# Editing a nanobody against a Providencia EexN family lipoprotein

Target lipoprotein: MSKYFLLVNIIISVITTSGCNDKTSVEWYVNNHDDLVAKYTECLLTDSWHDIACKNVRSAKNHEANELDIQEGLKVAQQELFEIRESLLVSDLNTLSK

Starting nanobody: QVQLQESGGGLVQPGGSLRLSCAASGSIFHFLGMGWYRQTPGNQRELVATILVGGTAIYADSLKGRFTISRENAENTVYLQMNSLKPEDTAIYYCKYSGLSFSGTRQEYWGQGTQVTVSS

A model of the two together, with the target as the first chain:
Amino acid sequence: MSKYFLLVNIIISVITTSGCNDKTSVEWYVNNHDDLVAKYTECLLTDSWHDIACKNVRSAKNHEANELDIQEGLKVAQQELFEIRESLLVSDLNTLSK
Amino acid sequence: QVQLQESGGGLVQPGGSLRLSCAASGSIFHFLGMGWYRQTPGNQRELVATILVGGTAIYADSLKGRFTISRENAENTVYLQMNSLKPEDTAIYYCKYSGLSFSGTRQEYWGQGTQVTVSS
């Protein structure tokens, strides 16, 4: 009886602590839009949508999509992606024209 | 505002190596990426390498394998290790910082540039 009571308490404590402190969780990003926009931008630029943090931030982005700060942040992310892709194109053209 | 401090350029013989350094300071809020571009007279700046938030590096295809970009964790400093240098690598190398401002707008900053000359 007492062994199972202690094991249940340990499991509950670990689960609760992990969920509250995870700065890559969906809940974290929903409540921390600055981190949401930054992480979403990283995931977009790296195309790393298989990573758990990138899956989580995409879920949070979809949940918060009507918020104005999210909409503006996603516009910035697309601008950065466009500029990197254009810079890579210039490098490829310079290499070909050598 | 973000200030960029570049160093490590100079004159080197073909086959030699250089390591460029760029340190960012000031009002760094959300780092997005930091890297190196280069420019020769009469041409547009071209990407050499950039390291993104999260640590992923992107390289121009023609330079992959000779150049390595790295970032010090806890610091806003990036390094470009340039090996097996060729005369074609002669250019002004510019550090670029990309980030979000505190108000959520995109910010980019450029260094003053450092000359790399590969000549015998």

The site is a helical, largely acidic surface. The binder's CDR1 and CDR2 loops meet target Ala38 to Thr46, CDR3 reaches target Val37, Val76, Glu80 and Glu83, and the framework lies along target Ser87 to Thr95. Numbering is sequential along each chain, not by an antibody scheme.

All structures and binding effects here are computed, not measured. Each step edits the incumbent, the best design so far, and edits carry forward only when they yield a new incumbent.

## Step 1: Leu100Phe and Arg106Lys

Binder Leu100 touches target Val37 and Val76, while binder Arg106 forms salt bridges with target Glu80 and Glu83. What do chemically similar replacements do?

Result: Predicted affinity is about unchanged, so the starting design stays. Lysine preserves the salt bridges, and phenylalanine additionally reaches target Gly73.

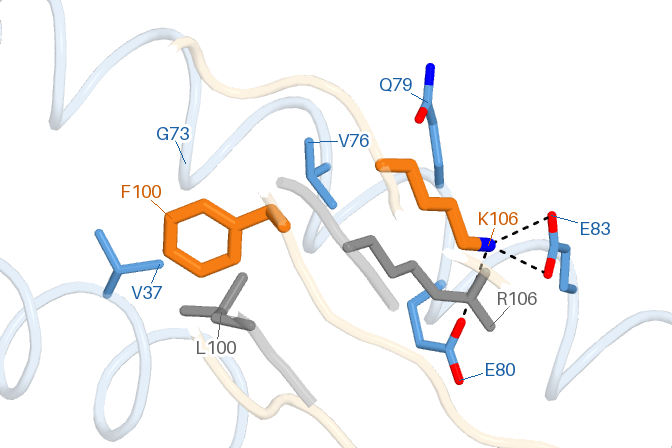
Leu100Phe and Arg106Lys (old side chains gray, new orange) with target Val37, Val76, Glu80 and Glu83 (blue). Here and below, any dashes link polar atoms that lie close in one sampled model; the text follows the consensus of the predictions, so the two can differ.

## Step 2: Arg106Tyr

Binder Arg106 also rests against target Val76. Can a neutral aromatic take its place?

Result: The predicted effect is negative, and no reliable binding pose emerges. In this sequence, tyrosine apparently does not make up for arginine's contacts.

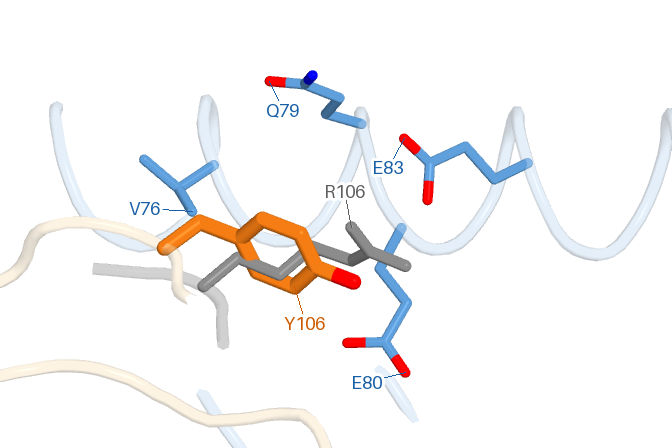
Arg106Tyr with target Val76, Glu80 and Glu83.

## Step 3: Val53Tyr

In CDR2, binder Val53 leans on target Glu42. What happens with a larger side chain?

Result: The edit is expected to enhance affinity, giving a new incumbent. Tyrosine lies across target Asp35, Ala38 and Lys39, hydrogen bonds to Asp35, and has a backbone hydrogen bond with Glu42. A broad ring with a polar tip probably suits this partly charged helix face.

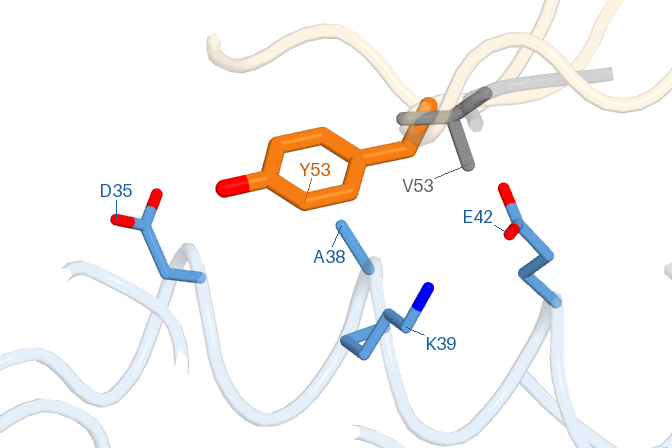
Val53Tyr with target Asp35, Ala38, Lys39 and Glu42.

## Step 4: Tyr53Leu and Tyr59Asn

Binder Tyr53 covers the patch around target Ala38, whereas binder Tyr59 only grazes target Leu88. What if both rings go?

Result: Predicted affinity falls sharply, and the binder cannot be placed with confidence. Losing the Tyr53 contacts is a plausible cause, though either edit could be responsible.

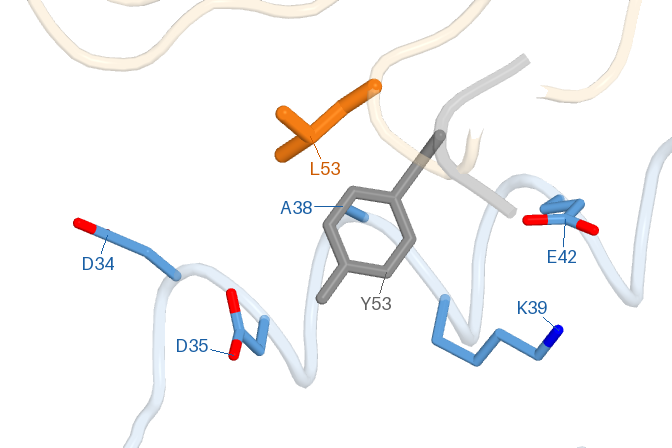
Tyr53Leu with target Asp35, Ala38 and Lys39.

## Step 5: Arg106Asn

Binder Arg106 now touches target Val76 and pairs with target Glu80. Will a short amide serve?

Result: The predicted effect is strongly negative, with no dependable pose. Asparagine may be too short to cover this patch.

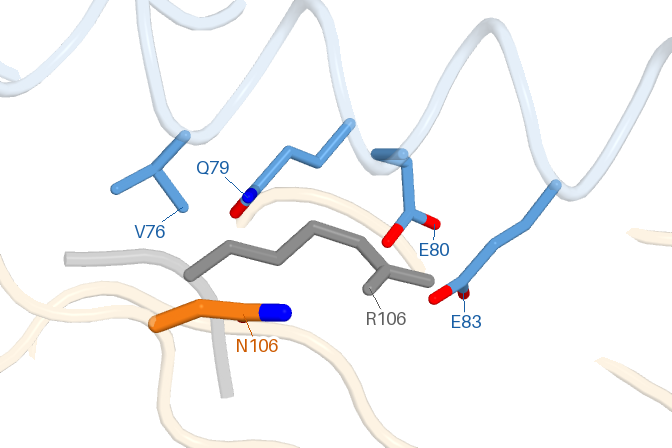
Arg106Asn with target Val76 and Glu80.

## Step 6: Leu100Met and Arg106Tyr

Binder Leu100 meets target Asp34, Val37 and Val76, and binder Arg106 still pairs with target Glu80. How do methionine and tyrosine fare together?

Result: The predicted effect is positive, and both edits enter the incumbent. Methionine touches target Val76, while tyrosine spans target Val76, Gln79, Glu80 and Glu83 and hydrogen bonds to Glu80. Given step 2, tyrosine's value here may depend on binder Met100, Tyr53 or both.

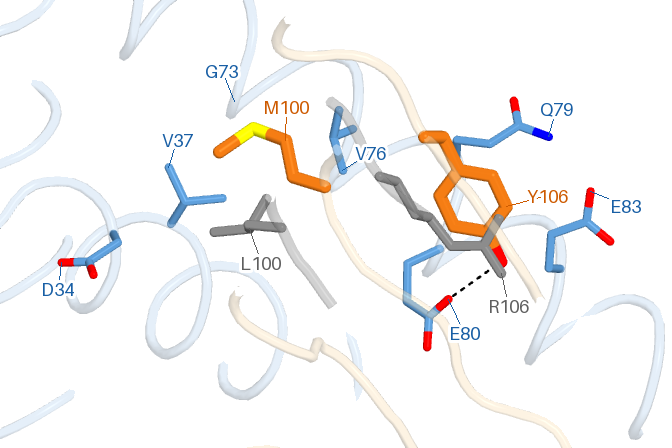
Leu100Met and Arg106Tyr with target Val76, Gln79, Glu80 and Glu83.

## Step 7: Tyr59Leu

Binder Tyr59, in CDR2, hardly reaches target Leu88. Does its identity matter?

Result: Leucine is expected to reduce affinity greatly. Its contact is just as marginal, so the interface does not explain the loss.

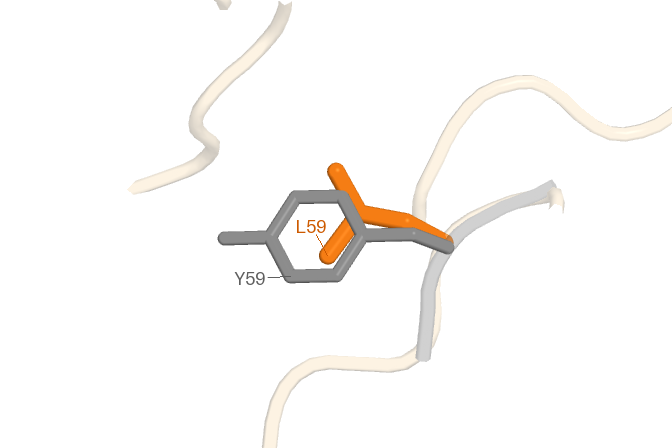
Tyr59Leu, with no target residue near enough to draw.

## Step 8: Leu32Thr and Thr56Val

Binder Leu32 sits among target Val37, Ala38, Thr41 and Glu80, and binder Thr56 hydrogen bonds to target Glu42. What if the first turns polar and the second nonpolar?

Result: Modelled affinity drops. The new threonine bonds to target Glu80 but lacks leucine's packing, and valine touches target Glu42 without hydrogen bonding. Binder Tyr106 also loses its hydrogen bond. Any of these losses could contribute.

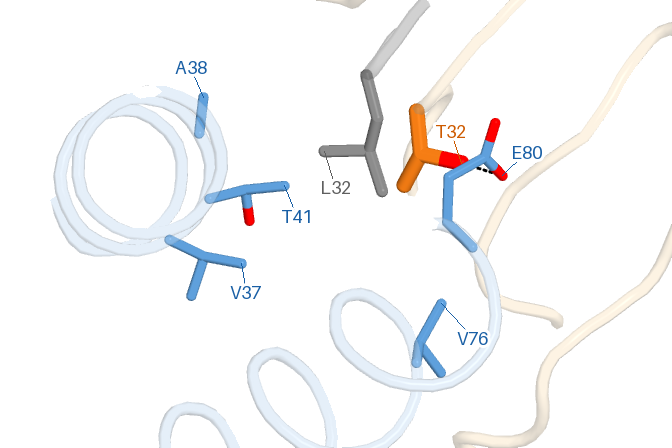
Leu32Thr with target Val37, Ala38, Thr41 and Glu80.

## Step 9: Tyr106Trp

Binder Tyr106 lies along the target helix from Val76 to Glu83. How does a bigger ring compare?

Result: The predicted effect is strongly negative. Tryptophan moves onto target Asp34, Val37, Gly73 and Val76, giving up the hydrogen bond to Glu80. It probably fits poorly where tyrosine sits.

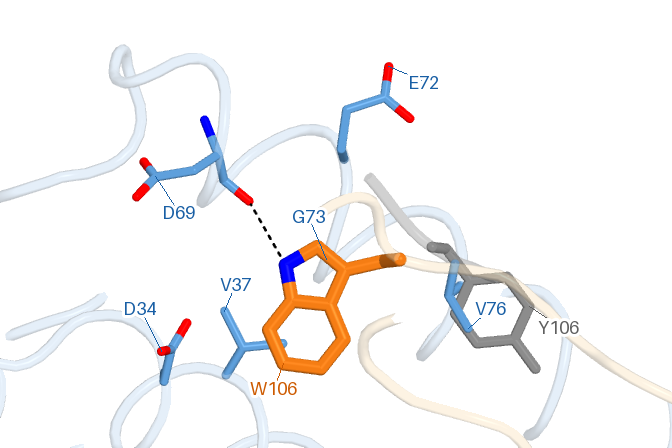
Tyr106Trp, with the old binder laid onto the new pose, near target Asp34, Val37, Gly73 and Val76.

## Step 10: Phe31Thr and Ser103Pro

Binder Phe31 (CDR1) and Ser103 (CDR3) merely brush target Ala38 and Glu72, respectively. What follows from changing both?

Result: The pair is expected to reduce affinity substantially. Neither new residue holds a lasting target contact, and binder Tyr53 lets go of target Asp35. Altered loop shapes may be the cause.

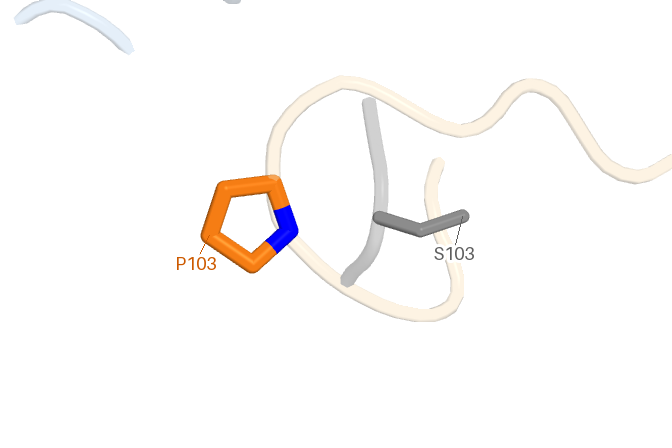
Ser103Pro, with the old binder laid onto the new pose and no target residue close enough to show.

## Step 11: Gly54Glu and Ser103Gly

Binder Gly54 and Ser103 make only glancing contact with target Glu42 and Glu72, respectively. What if one gains a side chain and the other loses it?

Result: Predicted affinity drops steeply, and the pose is uncertain. The acidic site may repel glutamate, or moving glycines may disturb the loops.

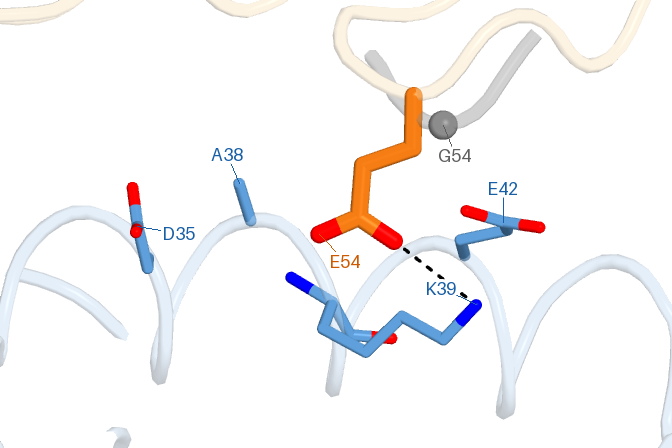
Gly54Glu with target Asp35, Lys39 and Glu42.

## Step 12: Thr56Ser

Binder Thr56 hydrogen bonds to target Glu42 and touches target Thr46. What does removing its methyl group do?

Result: Serine is expected to enhance affinity and joins the incumbent. It keeps the hydrogen bonds and settles against target Glu42, which gains a backbone hydrogen bond with binder Gly55. The smaller residue may let the loop wrap the carboxylate more closely.

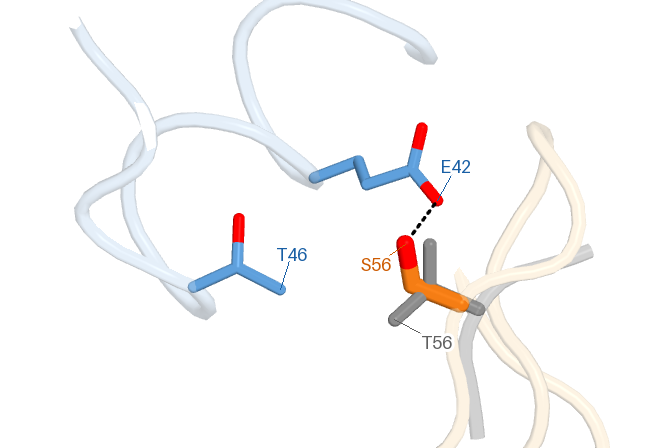
Thr56Ser with target Glu42 and Thr46.

## Step 13: Gly54Asn and Ile58Thr

Binder Gly54 bonds through its backbone to target Glu42, and binder Ile58 rests on target Leu45 and Leu88. Do polar replacements suit them?

Result: The predicted effect is strongly negative, leaving no trustworthy pose. Asparagine could distort the turn, and threonine could match the leucines poorly, but this step cannot separate the two.

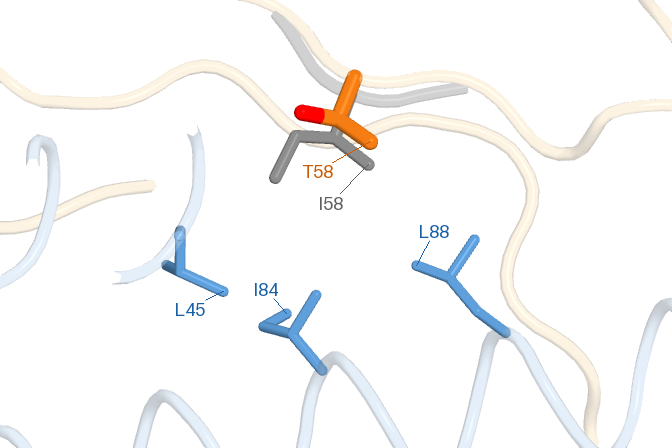
Ile58Thr, with the variant laid onto the earlier pose, near target Leu45, Ile84 and Leu88.

## Step 14: Tyr53Pro

Binder Tyr53 still covers target Asp35, Ala38 and Lys39. Can a rigid proline stand in?

Result: A large loss of affinity is predicted. Proline scarcely reaches the target, and binder Gly55 and Ser56 lose their backbone bonds to target Glu42. Both the missing aromatic ring and a reshaped loop probably matter.

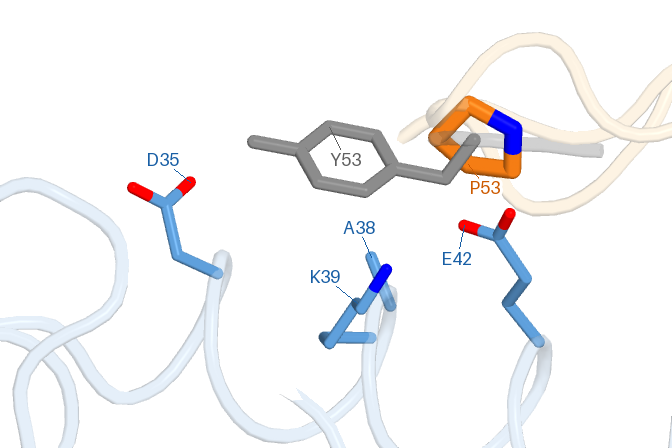
Tyr53Pro with target Asp35, Ala38, Lys39 and Glu42.

## Step 15: Thr50Ser and Gly55Tyr

Binder Thr50 skims target Ile84, while the backbone of binder Gly55 bonds to target Glu42. What if the first shrinks and the second grows?

Result: These edits are expected to reduce affinity sharply, and the binder's placement is unresolved. The turn may need glycine, although serine's share is unknown.

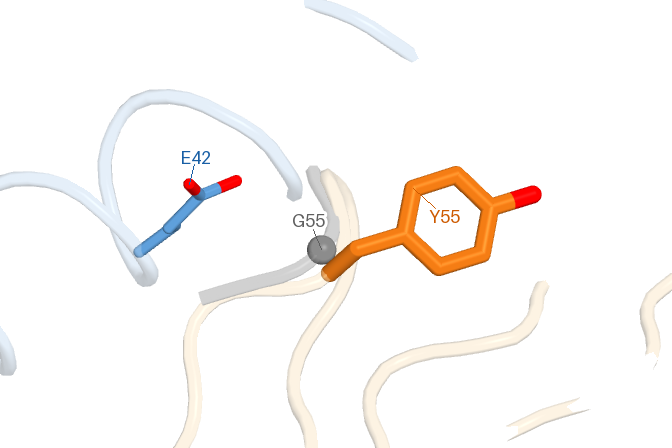
Gly55Tyr with target Glu42.

## Step 16: His30Thr and Gly33Ser

In CDR1, binder His30 touches target Asp34 and bonds to target Asp35, while binder Gly33 just grazes target Glu80. How do hydroxyl side chains fare?

Result: The predicted effect is positive, making this the incumbent. Threonine stays against target Asp34, serine hydrogen bonds to target Glu80, and binder Ser62 regains target Thr95. The added bond to the glutamate may help, but neither edit is tested alone.

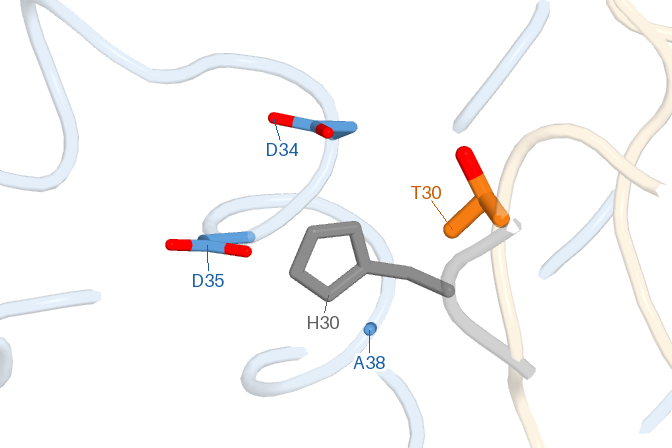
His30Thr with target Asp34, Asp35 and Ala38.

## Step 17: Ser56Leu and Tyr106Asn

Binder Ser56 and Tyr106 hydrogen bond to target Glu42 and Glu80, respectively. What happens when both are replaced?

Result: Modelled affinity falls a long way. Leucine touches target Glu42 without bonding, and asparagine still bonds to target Glu80 but lies against only Val76. Lost hydrogen bonds and lost packing may both count.

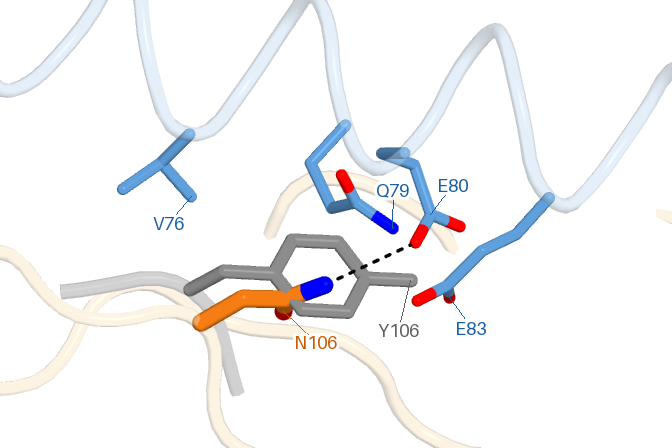
Tyr106Asn with target Val76, Gln79, Glu80 and Glu83.

## Step 18: Met100Leu and Tyr106Arg

Binder Met100 touches target Val37 and Val76, and binder Tyr106 covers the helix around target Glu80. What does restoring the starting residues do?

Result: The predicted effect is roughly neutral, and the incumbent stays. Leucine adds target Asp34, while arginine covers the same residues as tyrosine and forms a salt bridge with target Glu80. The advantage in step 6 thus seems to depend on the surrounding sequence.

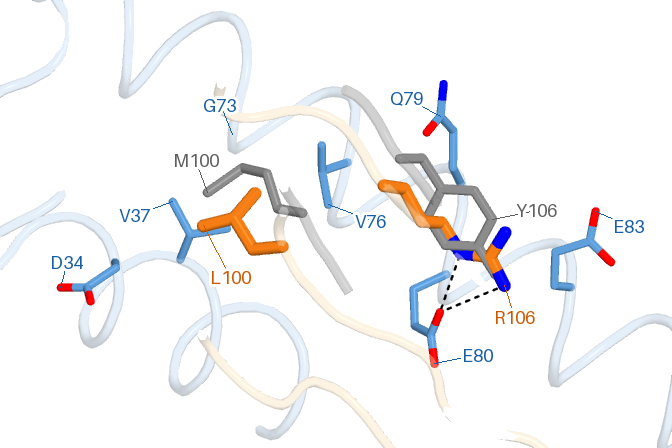
Met100Leu and Tyr106Arg with target Asp34, Val37, Val76 and Glu80.

## Step 19: Tyr53Asp and Tyr106Trp

Binder Tyr53 and Tyr106 bond to target Asp35 and Glu80, respectively. Can an acid and a larger aromatic fill these roles?

Result: The pair is expected to reduce affinity greatly. Aspartate hardly touches target Ala38 and may be repelled by nearby acids. Tryptophan bonds to target Glu80 but keeps only the packing against Val76.

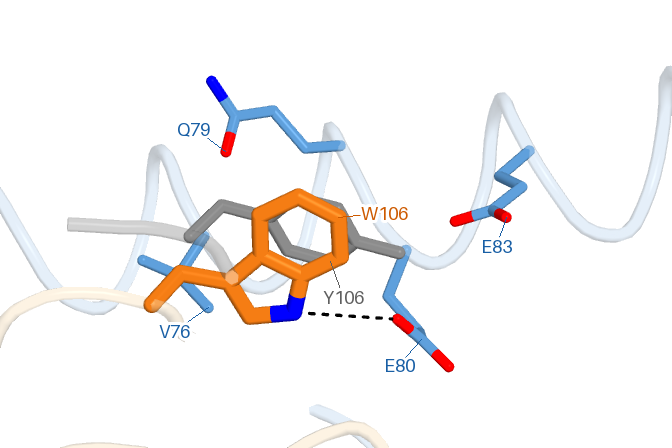
Tyr106Trp with target Val76, Gln79, Glu80 and Glu83.

## What this target wants from a binder

The best design comes from step 16 and carries His30Thr, Gly33Ser, Val53Tyr, Thr56Ser, Leu100Met and Arg106Tyr. Together these edits are expected to enhance affinity greatly over the start, and the interface is modelled with confidence.

Final nanobody: QVQLQESGGGLVQPGGSLRLSCAASGSIFTFLSMGWYRQTPGNQRELVATILYGGSAIYADSLKGRFTISRENAENTVYLQMNSLKPEDTAIYYCKYSGMSFSGTYQEYWGQGTQVTVSS

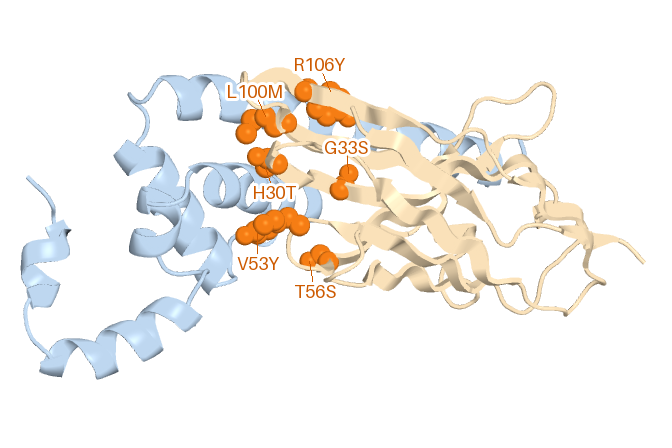
The final complex, with the target pale blue, the binder pale orange and changed side chains as orange spheres.

In the binder's CDR2, the predictions favor tyrosine at 53, covering target Asp35, Ala38 and Lys39, and serine at 56, bonding to target Glu42. Single edits support both choices. In CDR3, they favor a long side chain at 106 that lies along the helix and engages target Glu80: in the final sequence, tyrosine with binder Met100 and arginine with binder Leu100 do about equally well.

Paired edits give weaker support for binder Thr30 and Ser33 beside target acids, hydrophobic Leu32 and Ile58, and glycines at 54 and 55. The binder's unedited framework supplies further contacts along target Ser87 to Thr95.

The predictions disfavor proline at binder position 53, asparagine or tryptophan at 106, and leucine at 59, despite that position's faint contact. Less certainly, they argue against acids at 53 or 54 and nonpolar side chains at 56.